# Mutating a minibinder against an Actinoplanes utahensis cupin

The target is a cupin type-2 domain-containing protein from Actinoplanes utahensis.

Target sequence: MTTSDRCVIVASSAGSYEGKQGHTFLAGISRTTAGSTQLCLHVMELPPATAAKPHLHAGHESAAFIVSGEVDVHHGPGLIHLDRAGPGDFVFIPAGVPHVPVNRSPDTPAIIVLARTDPNEQESVELLDIEIPEPARI

Starting binder: DSAAIEAALSKKSTDELYEMLDEVMAIYIKLRRQGYSRDSPDSEIFREVYATLRALRRVVLRRQREQ

This is the structural model for those sequences.
């Protein structure tokens, strides 16, 4: 039972789950874990050589902080924009903007803190079923 | 004809292509929310929108690589 007069501590040992977009999420802050009404906050891991599924979040903004590893973020209409985020970087994802994180490292996972203006992390995920562009070779 | 469409699109400015891509993407998303998919057998309009989206995307990505 959630009460409005207490802070809630969600232990790091509370478990993990697989998201619709193909990420593994560690237990975090949500309606289920903490009784939040307006936001969620999770840690997600994107394994080496792994791409998520292209998606968007209707009506909700997201923010990410990269704890470790590097992530290629394909974003925008048709996923035509590409930016790389590394440790210490922040990523803001406006509501309704197509995006997909891709970890192109062969051996290093990316660890990311993710917040969204939705108390249920999976509720607003809309999969797009479009291809992820290949980046130019370095 | 996909080749003819891409040829016409290649004549557009980069700003025009971005505007068109944004508009077509919005239509694509709207159709998906209505339940259309690439695998629906009688979704001619959806397949045409999807093909246009892919053509726009291909032209834009090609132009980016050439810069």
């Amino acid at each position: 039972m959630t009460t409005s007069d207490r802070c809630v501590i969600v232990a790091s040992s509370a478990g993990s789950y697989e998201g619709k977009q193909g990420h593994t999420f560690l237990a975090g802050i949500s309606r289920t874990t903490a009784g939040s009404t307006q936001l969620c906050l999770h840690v997600m891991e994107l394994p080496p050589a792994t791409a998520a599924k292209p998606h968007l979040h209707a009506g909700h903004e997201s923010a990410a902080f990269i704890v470790s590893g590097e992530v290629d973020v394909h974003h925008g209409p048709g996923l035509i924009h590409l930016d790389r985020a590394g440790p210490g970087d922040f990523v803001f994802i406006p509501a309704g903007v197509p995006h997909v994180p891709v970890n192109r490292s062969p051996d290093t996972p990316a660890i990311i803190v993710l917040a969204r203006t939705d108390p249920n992390e999976q509720e607003s995920v809309e999969l797009l079923d479009i291809e992820i562009p290949e980046p130019a070779r370095i | 004809d996909s080749a003819a469409i891409e040829a016409a699109l290649s004549k557009k400015s980069t700003d025009e292509l971005y505007e068109m891509l944004d508009e077509v993407m919005a239509i694509y998303i709207k159709l998906r929310r209505q339940g259309y998919s690439r695998d629906s057998p009688d979704s001619e309009i959806f397949r045409e929108v999807y093909a246009t989206l892919r053509a726009l995307r291909r032209v834009v990505l090609r132009r980016q690589r050439e810069q």

Every structure and effect below is a computer prediction, with no lab measurement behind it.

## 1. Y28Q+R57Q

Y28Q+R57Q outperforms the starting binder in silico and becomes the working design. In helix 2, Q28 keeps tyrosine's hydrogen bond to the target's D129 backbone but gives up L128 and I130. In helix 3, Q57 preserves arginine's bonds to the target's G78 and E131 backbone and trades contact with P133 for I130. Binder R54 loses its salt bridge to target E131. A neutral amide can evidently make these backbone bonds, though the two mutations share the credit.

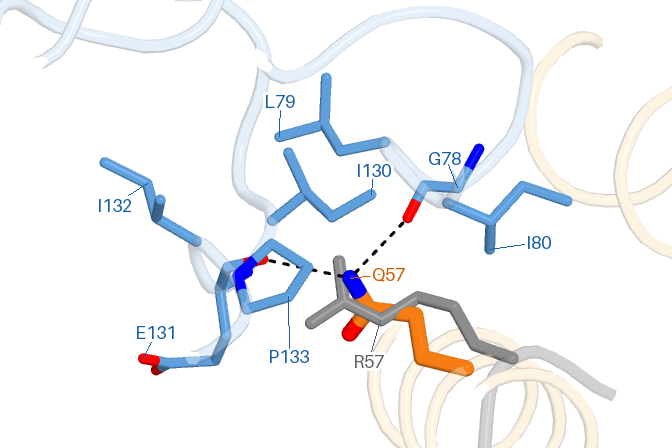
R57Q near target G78, I130 and E131, with the old side chain gray, the new one orange and target residues blue. Only one of the repeated predictions is pictured each time, with dashes for its possible hydrogen bonds; the text goes by what most predictions agree on, which may be fewer bonds.

## 2. L21F+R38W

L21F+R38W is a large predicted loss. In the working design, L21 in helix 2 rests against the target's P77 and I80, while loop residue R38 forms a salt bridge with target D129. The mutant cannot be placed reliably, so crowding by either ring and loss of the charge pair are only possible causes.

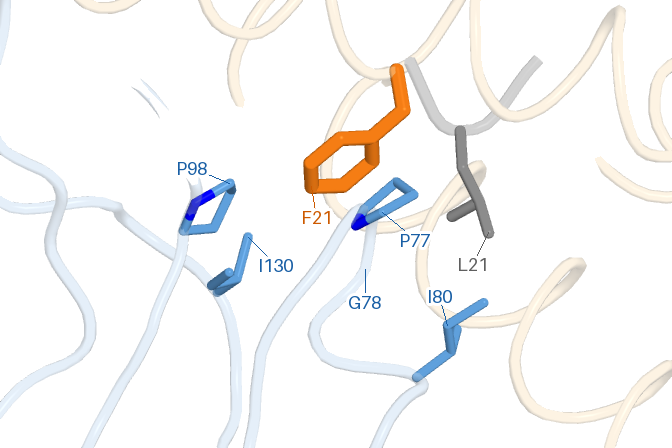
L21F beside target P77, G78 and I80.

## 3. L21G+V60I

L21G+V60I is predicted to impair binding severely, and no trustworthy complex emerges. Binder L21 and V60 both normally touch the target's I80. Isoleucine is a modest change, whereas glycine removes a hydrophobic side chain and tends to weaken helices, making L21G the likelier culprit.

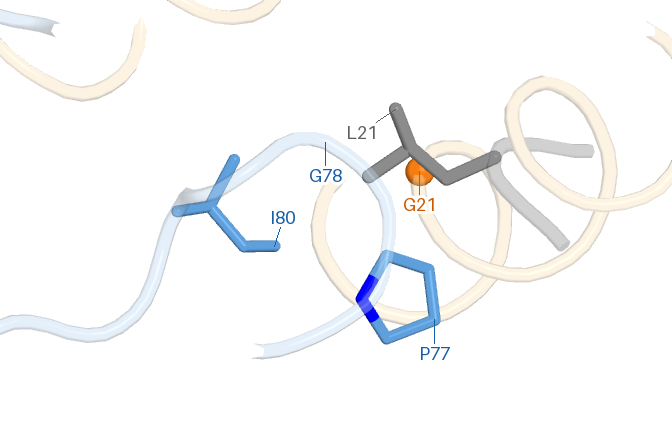
L21G with target P77, G78 and I80.

## 4. M25I+Q28S

M25I+Q28S badly underperforms in silico, leaving the binder's placement uncertain. M25 in helix 2 ordinarily spans the target's P77, P98 and L128, and Q28 bonds to the target's D129 backbone. Both replacements are shorter, so either may fail to reach its partners.

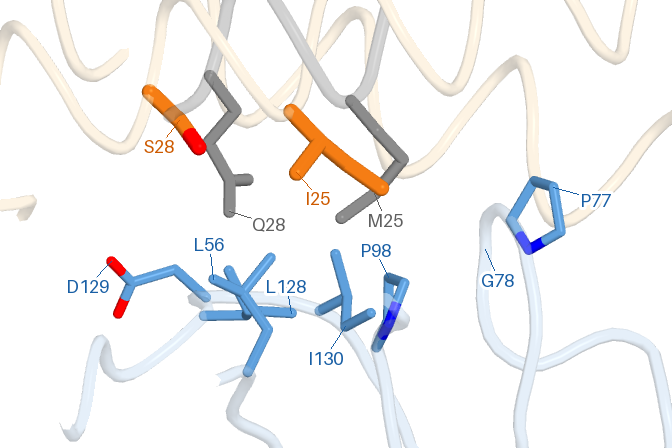
M25I+Q28S among target P77, P98, L128 and D129.

## 5. R33E+R38K

R33E+R38K is predicted to destabilize the complex strongly. At binder position 33 in helix 2, a salt bridge with the target's E126 turns into a meeting of negative charges. K38 makes a backbone hydrogen bond with target D129, whose salt bridge passes to binder R32. Repulsion is the natural suspect, although R33E is not tested alone.

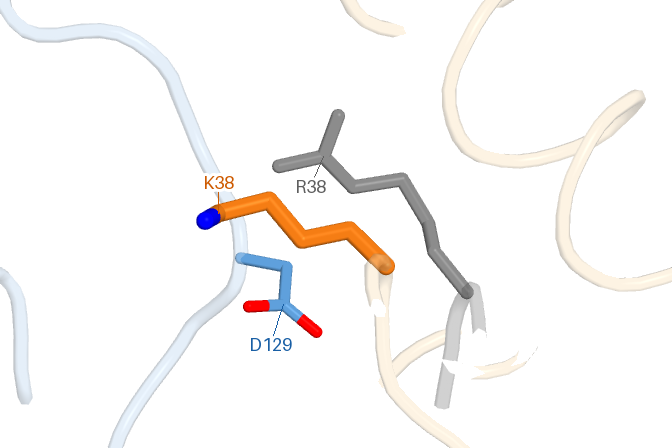
R38K next to target D129.

## 6. V60I+Q64R

V60I+Q64R gives a predicted gain, and both helix 3 mutations enter the working design. R64 retains glutamine's hydrogen bond to the target's I80 backbone and also lies against that residue, as arginine's long aliphatic stem allows. I60 only grazes I80, despite being larger than valine. Binder M25 shifts from target L128 to I130, so the gain could come from either mutation or from the interface resettling.

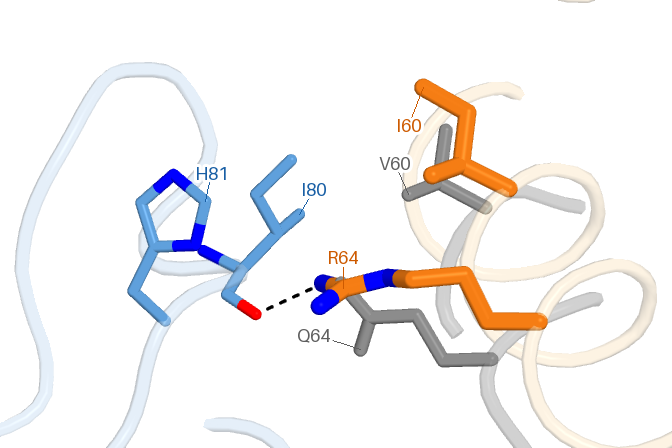
V60I+Q64R near target I80 and H81.

## 7. D22T+I60L

With D22T+I60L, the predicted loss is large. Binder positions 22 and 60 sit at the fringe of the target's P77 and I80, respectively, both before and after, so their own contacts explain little. The effect may be indirect, since binder M25 loses target P98 and I130.

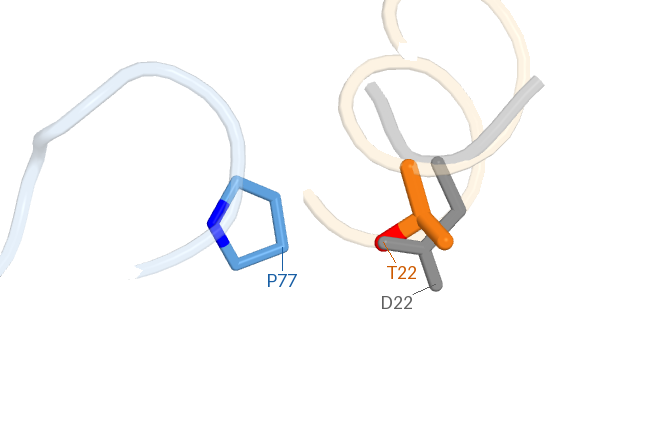
D22T beside target P77.

## 8. Q57H+R65F

Q57H+R65F falls far behind the working design in silico and yields no dependable arrangement. Q57 normally bonds to the target's G78 and E131 backbone, and R65, near the end of helix 3, to the target's R137 backbone. Histidine may lack glutamine's reach and flexibility, and a phenylalanine side chain cannot donate a hydrogen bond.

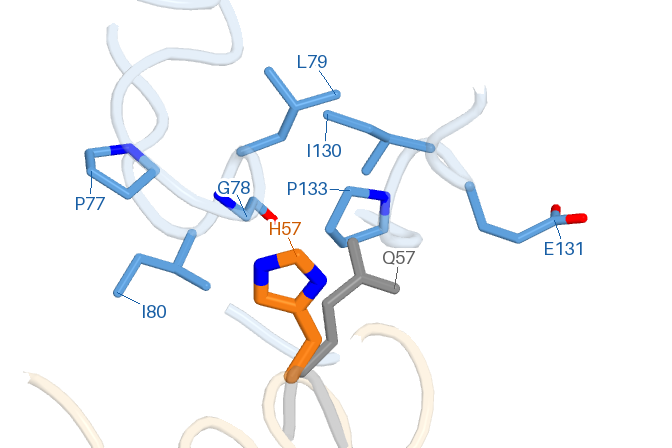
Q57H laid onto the working design's pose, near target G78 and E131.

## 9. L53Y+R54Q

L53Y+R54Q is predicted to impair binding sharply. These helix 3 neighbors normally meet the target, L53 at I130 and R54 at E131. Tyrosine may be too bulky for the leucine's space, but with the mutant's position unresolved and two residues changed, that remains a guess.

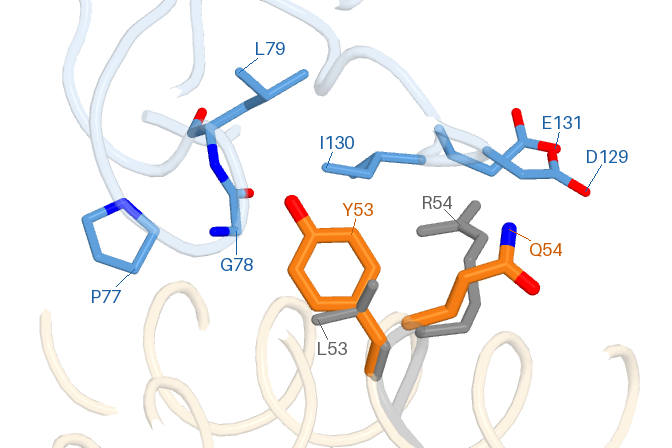
L53Y+R54Q laid onto the working design's pose, near target I130 and E131.

## 10. Q57R

Q57R, which restores the starting residue, is a large predicted loss. Arginine gains a salt bridge to the target's E131 and touches I80 and P133, and binder R54 pairs with E131 again. However, the hydrogen bond to the target's G78 backbone disappears, as does binder L21's contact with G78. In this background, a compact amide linking G78 and E131 appears to be worth more than extra charge pairs.

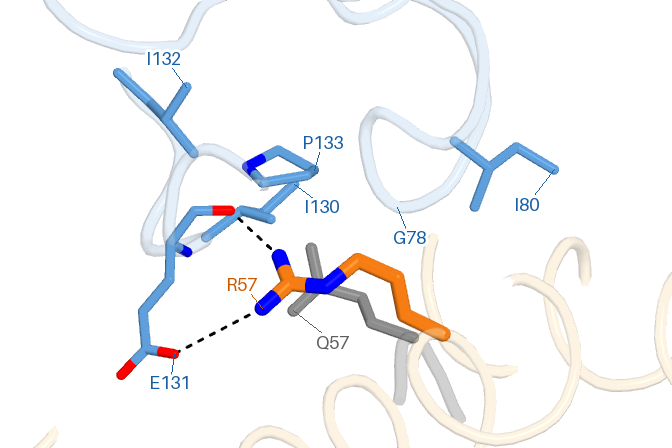
Q57R among target G78, I80, E131 and P133.

## 11. Y18I

Y18I underperforms in silico. Both side chains touch the target's I80 from helix 2, so the direct contact does not explain the result. Further along, binder M25 exchanges target P77 and I130 for L128, and binder R32 loses L128. The larger tyrosine may help seat the whole helix.

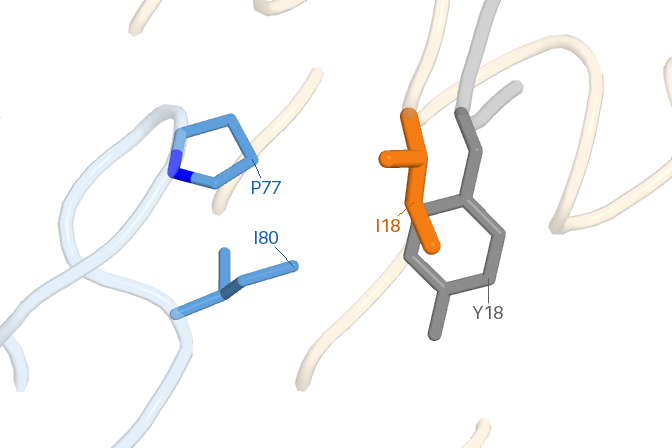
Y18I with target P77 and I80.

## 12. L61E

L61E is predicted to destabilize the complex. From helix 3, L61 covers a hydrophobic patch formed by the target's I80, P133 and I138, whereas glutamate keeps only P133. A charged group probably suits this surface poorly, since it is costly to strip of water and offers less nonpolar area.

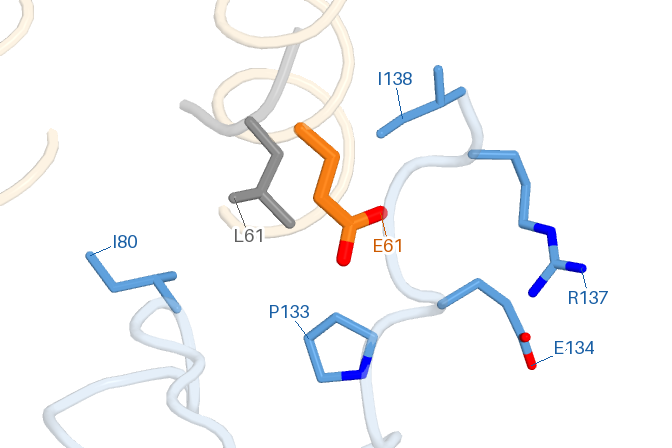
L61E facing target I80, P133 and I138.

## 13. Y50L+L53I

Y50L+L53I comes out as a predicted loss. In helix 3, L50 still touches the target's D129 but has no hydroxyl to continue tyrosine's hydrogen bond with E131. I53, branched closer to its backbone than leucine, largely withdraws from target I130. Either change could be responsible, and a renewed salt bridge from binder R54 to target E131 does not make up the difference.

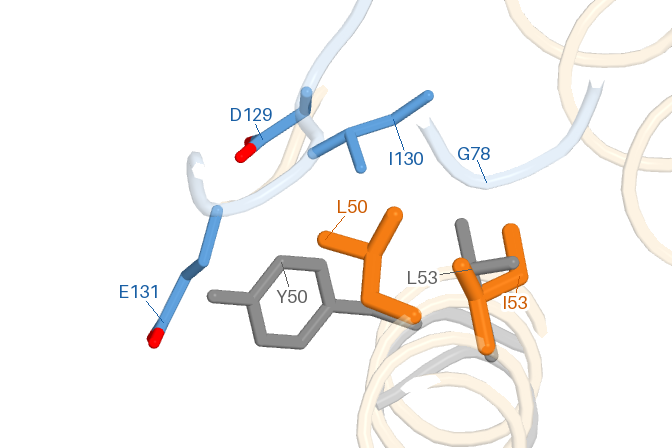
Y50L+L53I near target D129, I130 and E131.

## 14. R33K+L61M

R33K+L61M is predicted to impair binding greatly, conservative though both mutations look. K33 keeps the positive charge but scarcely reaches the target's E126, and the salt bridge is gone. M61 holds target I80 while letting go of P133 and I138. Length and shape seem to matter as well as chemical class.

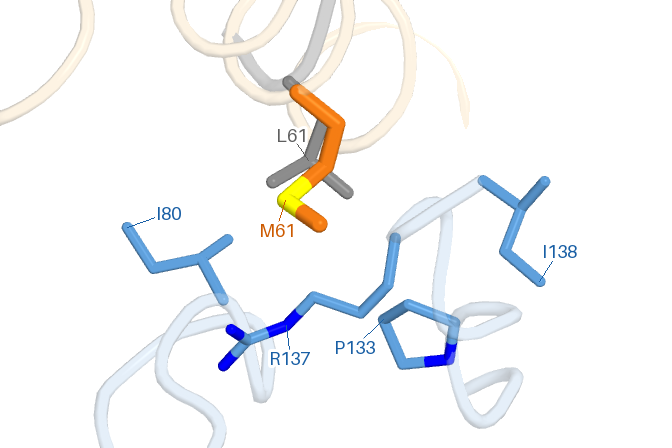
L61M with target I80, P133 and I138.

## 15. L21S+L61Q

L21S+L61Q underperforms by a wide margin in silico. Where L21 covers the target's P77, G78 and I80, serine only brushes P77 and G78. Q61 still meets target I80 and P133 but loses I138. Putting polar side chains at both hydrophobic sites plausibly loosens the two helices together.

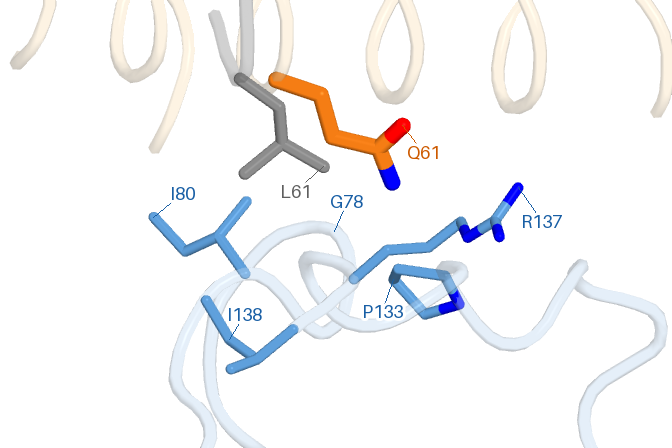
L61Q near target I80, P133 and I138.

## 16. L21V+R33H

L21V+R33H is predicted to destabilize the complex. Valine retains the target's P77 but falls short of G78 and I80, and H33 replaces the salt bridge to target E126 with a hydrogen bond. Each preserves part of the original interaction, which may be why the loss is milder than in the earlier mutants at these positions.

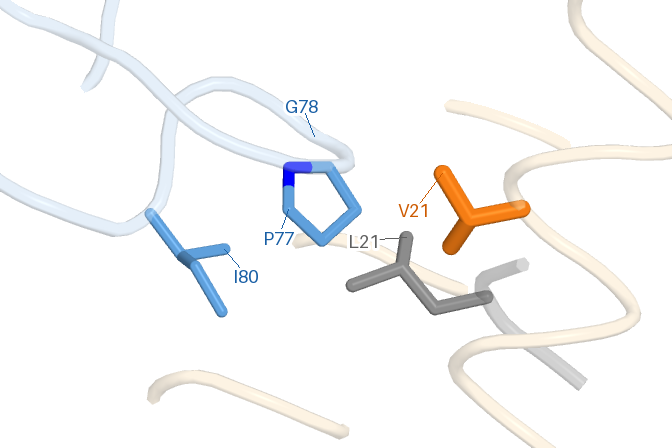
L21V beside target P77, G78 and I80.

## 17. R32L+R38H

R32L+R38H brings a large predicted loss, with no convincing docked structure. R32 in helix 2 normally bonds to the target's L127 backbone and lies along L127 and L128. Leucine's side chain cannot make that bond, and mostly neutral histidine is a poor substitute in R38's salt bridge to target D129.

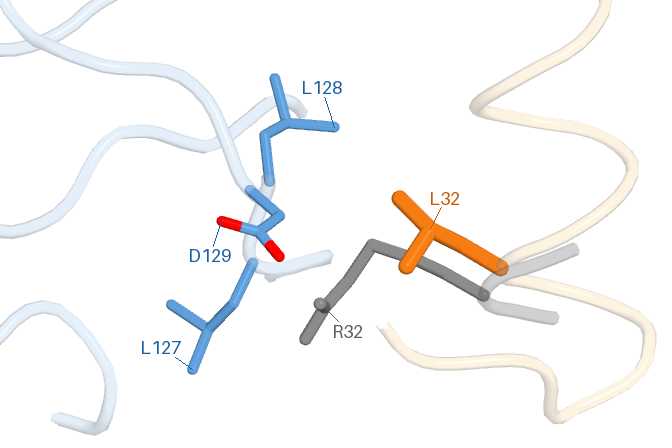
R32L near target L127, L128 and D129.

## 18. R54M

R54M is predicted to improve binding and joins the working design. R54 touches the target's E131 without forming a salt bridge, and methionine keeps that contact while adding I130. Binder Q57 picks up target P133 and binder L61 picks up R137, although Q57 and R64 lose some packing against target G78 and I80. A flexible nonpolar chain probably suits the neighboring isoleucine better than an unpaired charge does.

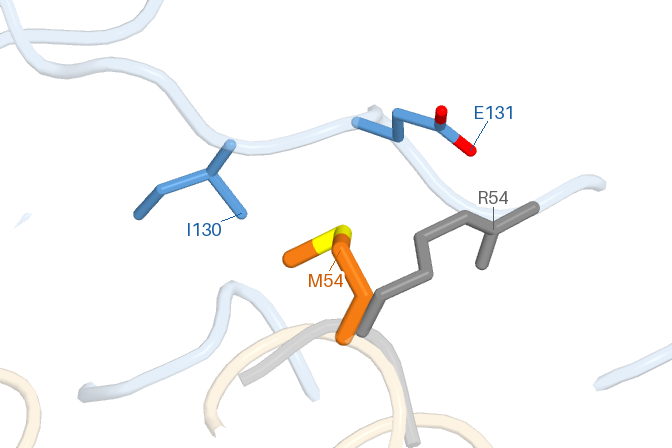
R54M against target I130 and E131.

## 19. Q28E

Q28E underperforms the working design in silico. Glutamate keeps the contact and backbone hydrogen bond with the target's D129, but binder M25 loses target I130. Since the two side chains have nearly the same shape, the likely cost is a negative charge placed beside an aspartate.

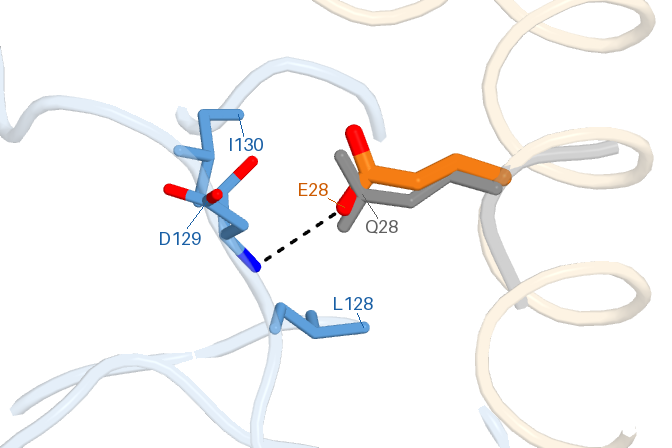
Q28E next to target L128, D129 and I130.

## What the predictions favor for this target

The best design is mutant 18, which carries Y28Q+R54M+R57Q+V60I+Q64R. It far outperforms the starting binder in silico, and its interface is modelled with confidence.

Final binder: DSAAIEAALSKKSTDELYEMLDEVMAIQIKLRRQGYSRDSPDSEIFREVYATLMALQRVILRRRREQ

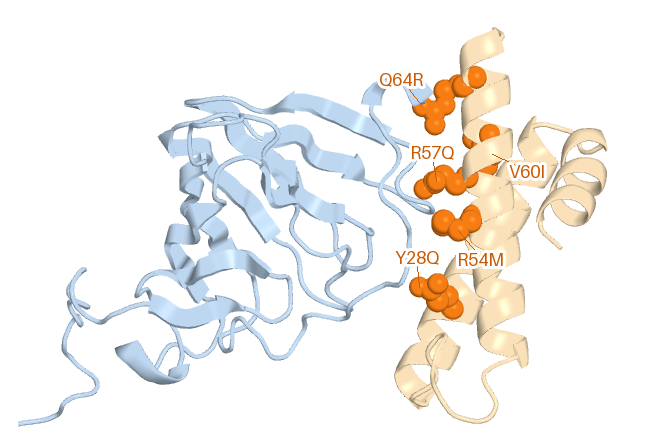
The final complex, with the target pale blue, the binder pale orange and side chains that differ from the start as orange spheres.

The predictions favor well-fitted hydrophobic side chains over the target's nonpolar residues. Binder Y18 and L21 cover the P77 and I80 region, M25 spans P77, P98, L128 and I130, L53 and M54 meet I130, and L61 covers I80, P133 and I138. Single mutations support tyrosine at 18, methionine at 54 and leucine at 61, while the evidence for the others comes from pairs.

The target's exposed backbone calls for hydrogen-bonding side chains: binder Q28 for D129, R32 for L127, Q57 for G78 and E131, R64 for I80 and R65 for R137. Among the target's acidic residues, E126 and D129 appear to suit binder R33 and R38, while E131 takes a hydrogen bond from binder Y50 and seems not to need a salt bridge.

The changes to avoid, going by these predictions, are acidic residues facing the target's E126 or D129, arginine at binder position 57, polar or differently shaped replacements for binder L21 and L61, and shorter substitutes for the binder's salt-bridging arginines.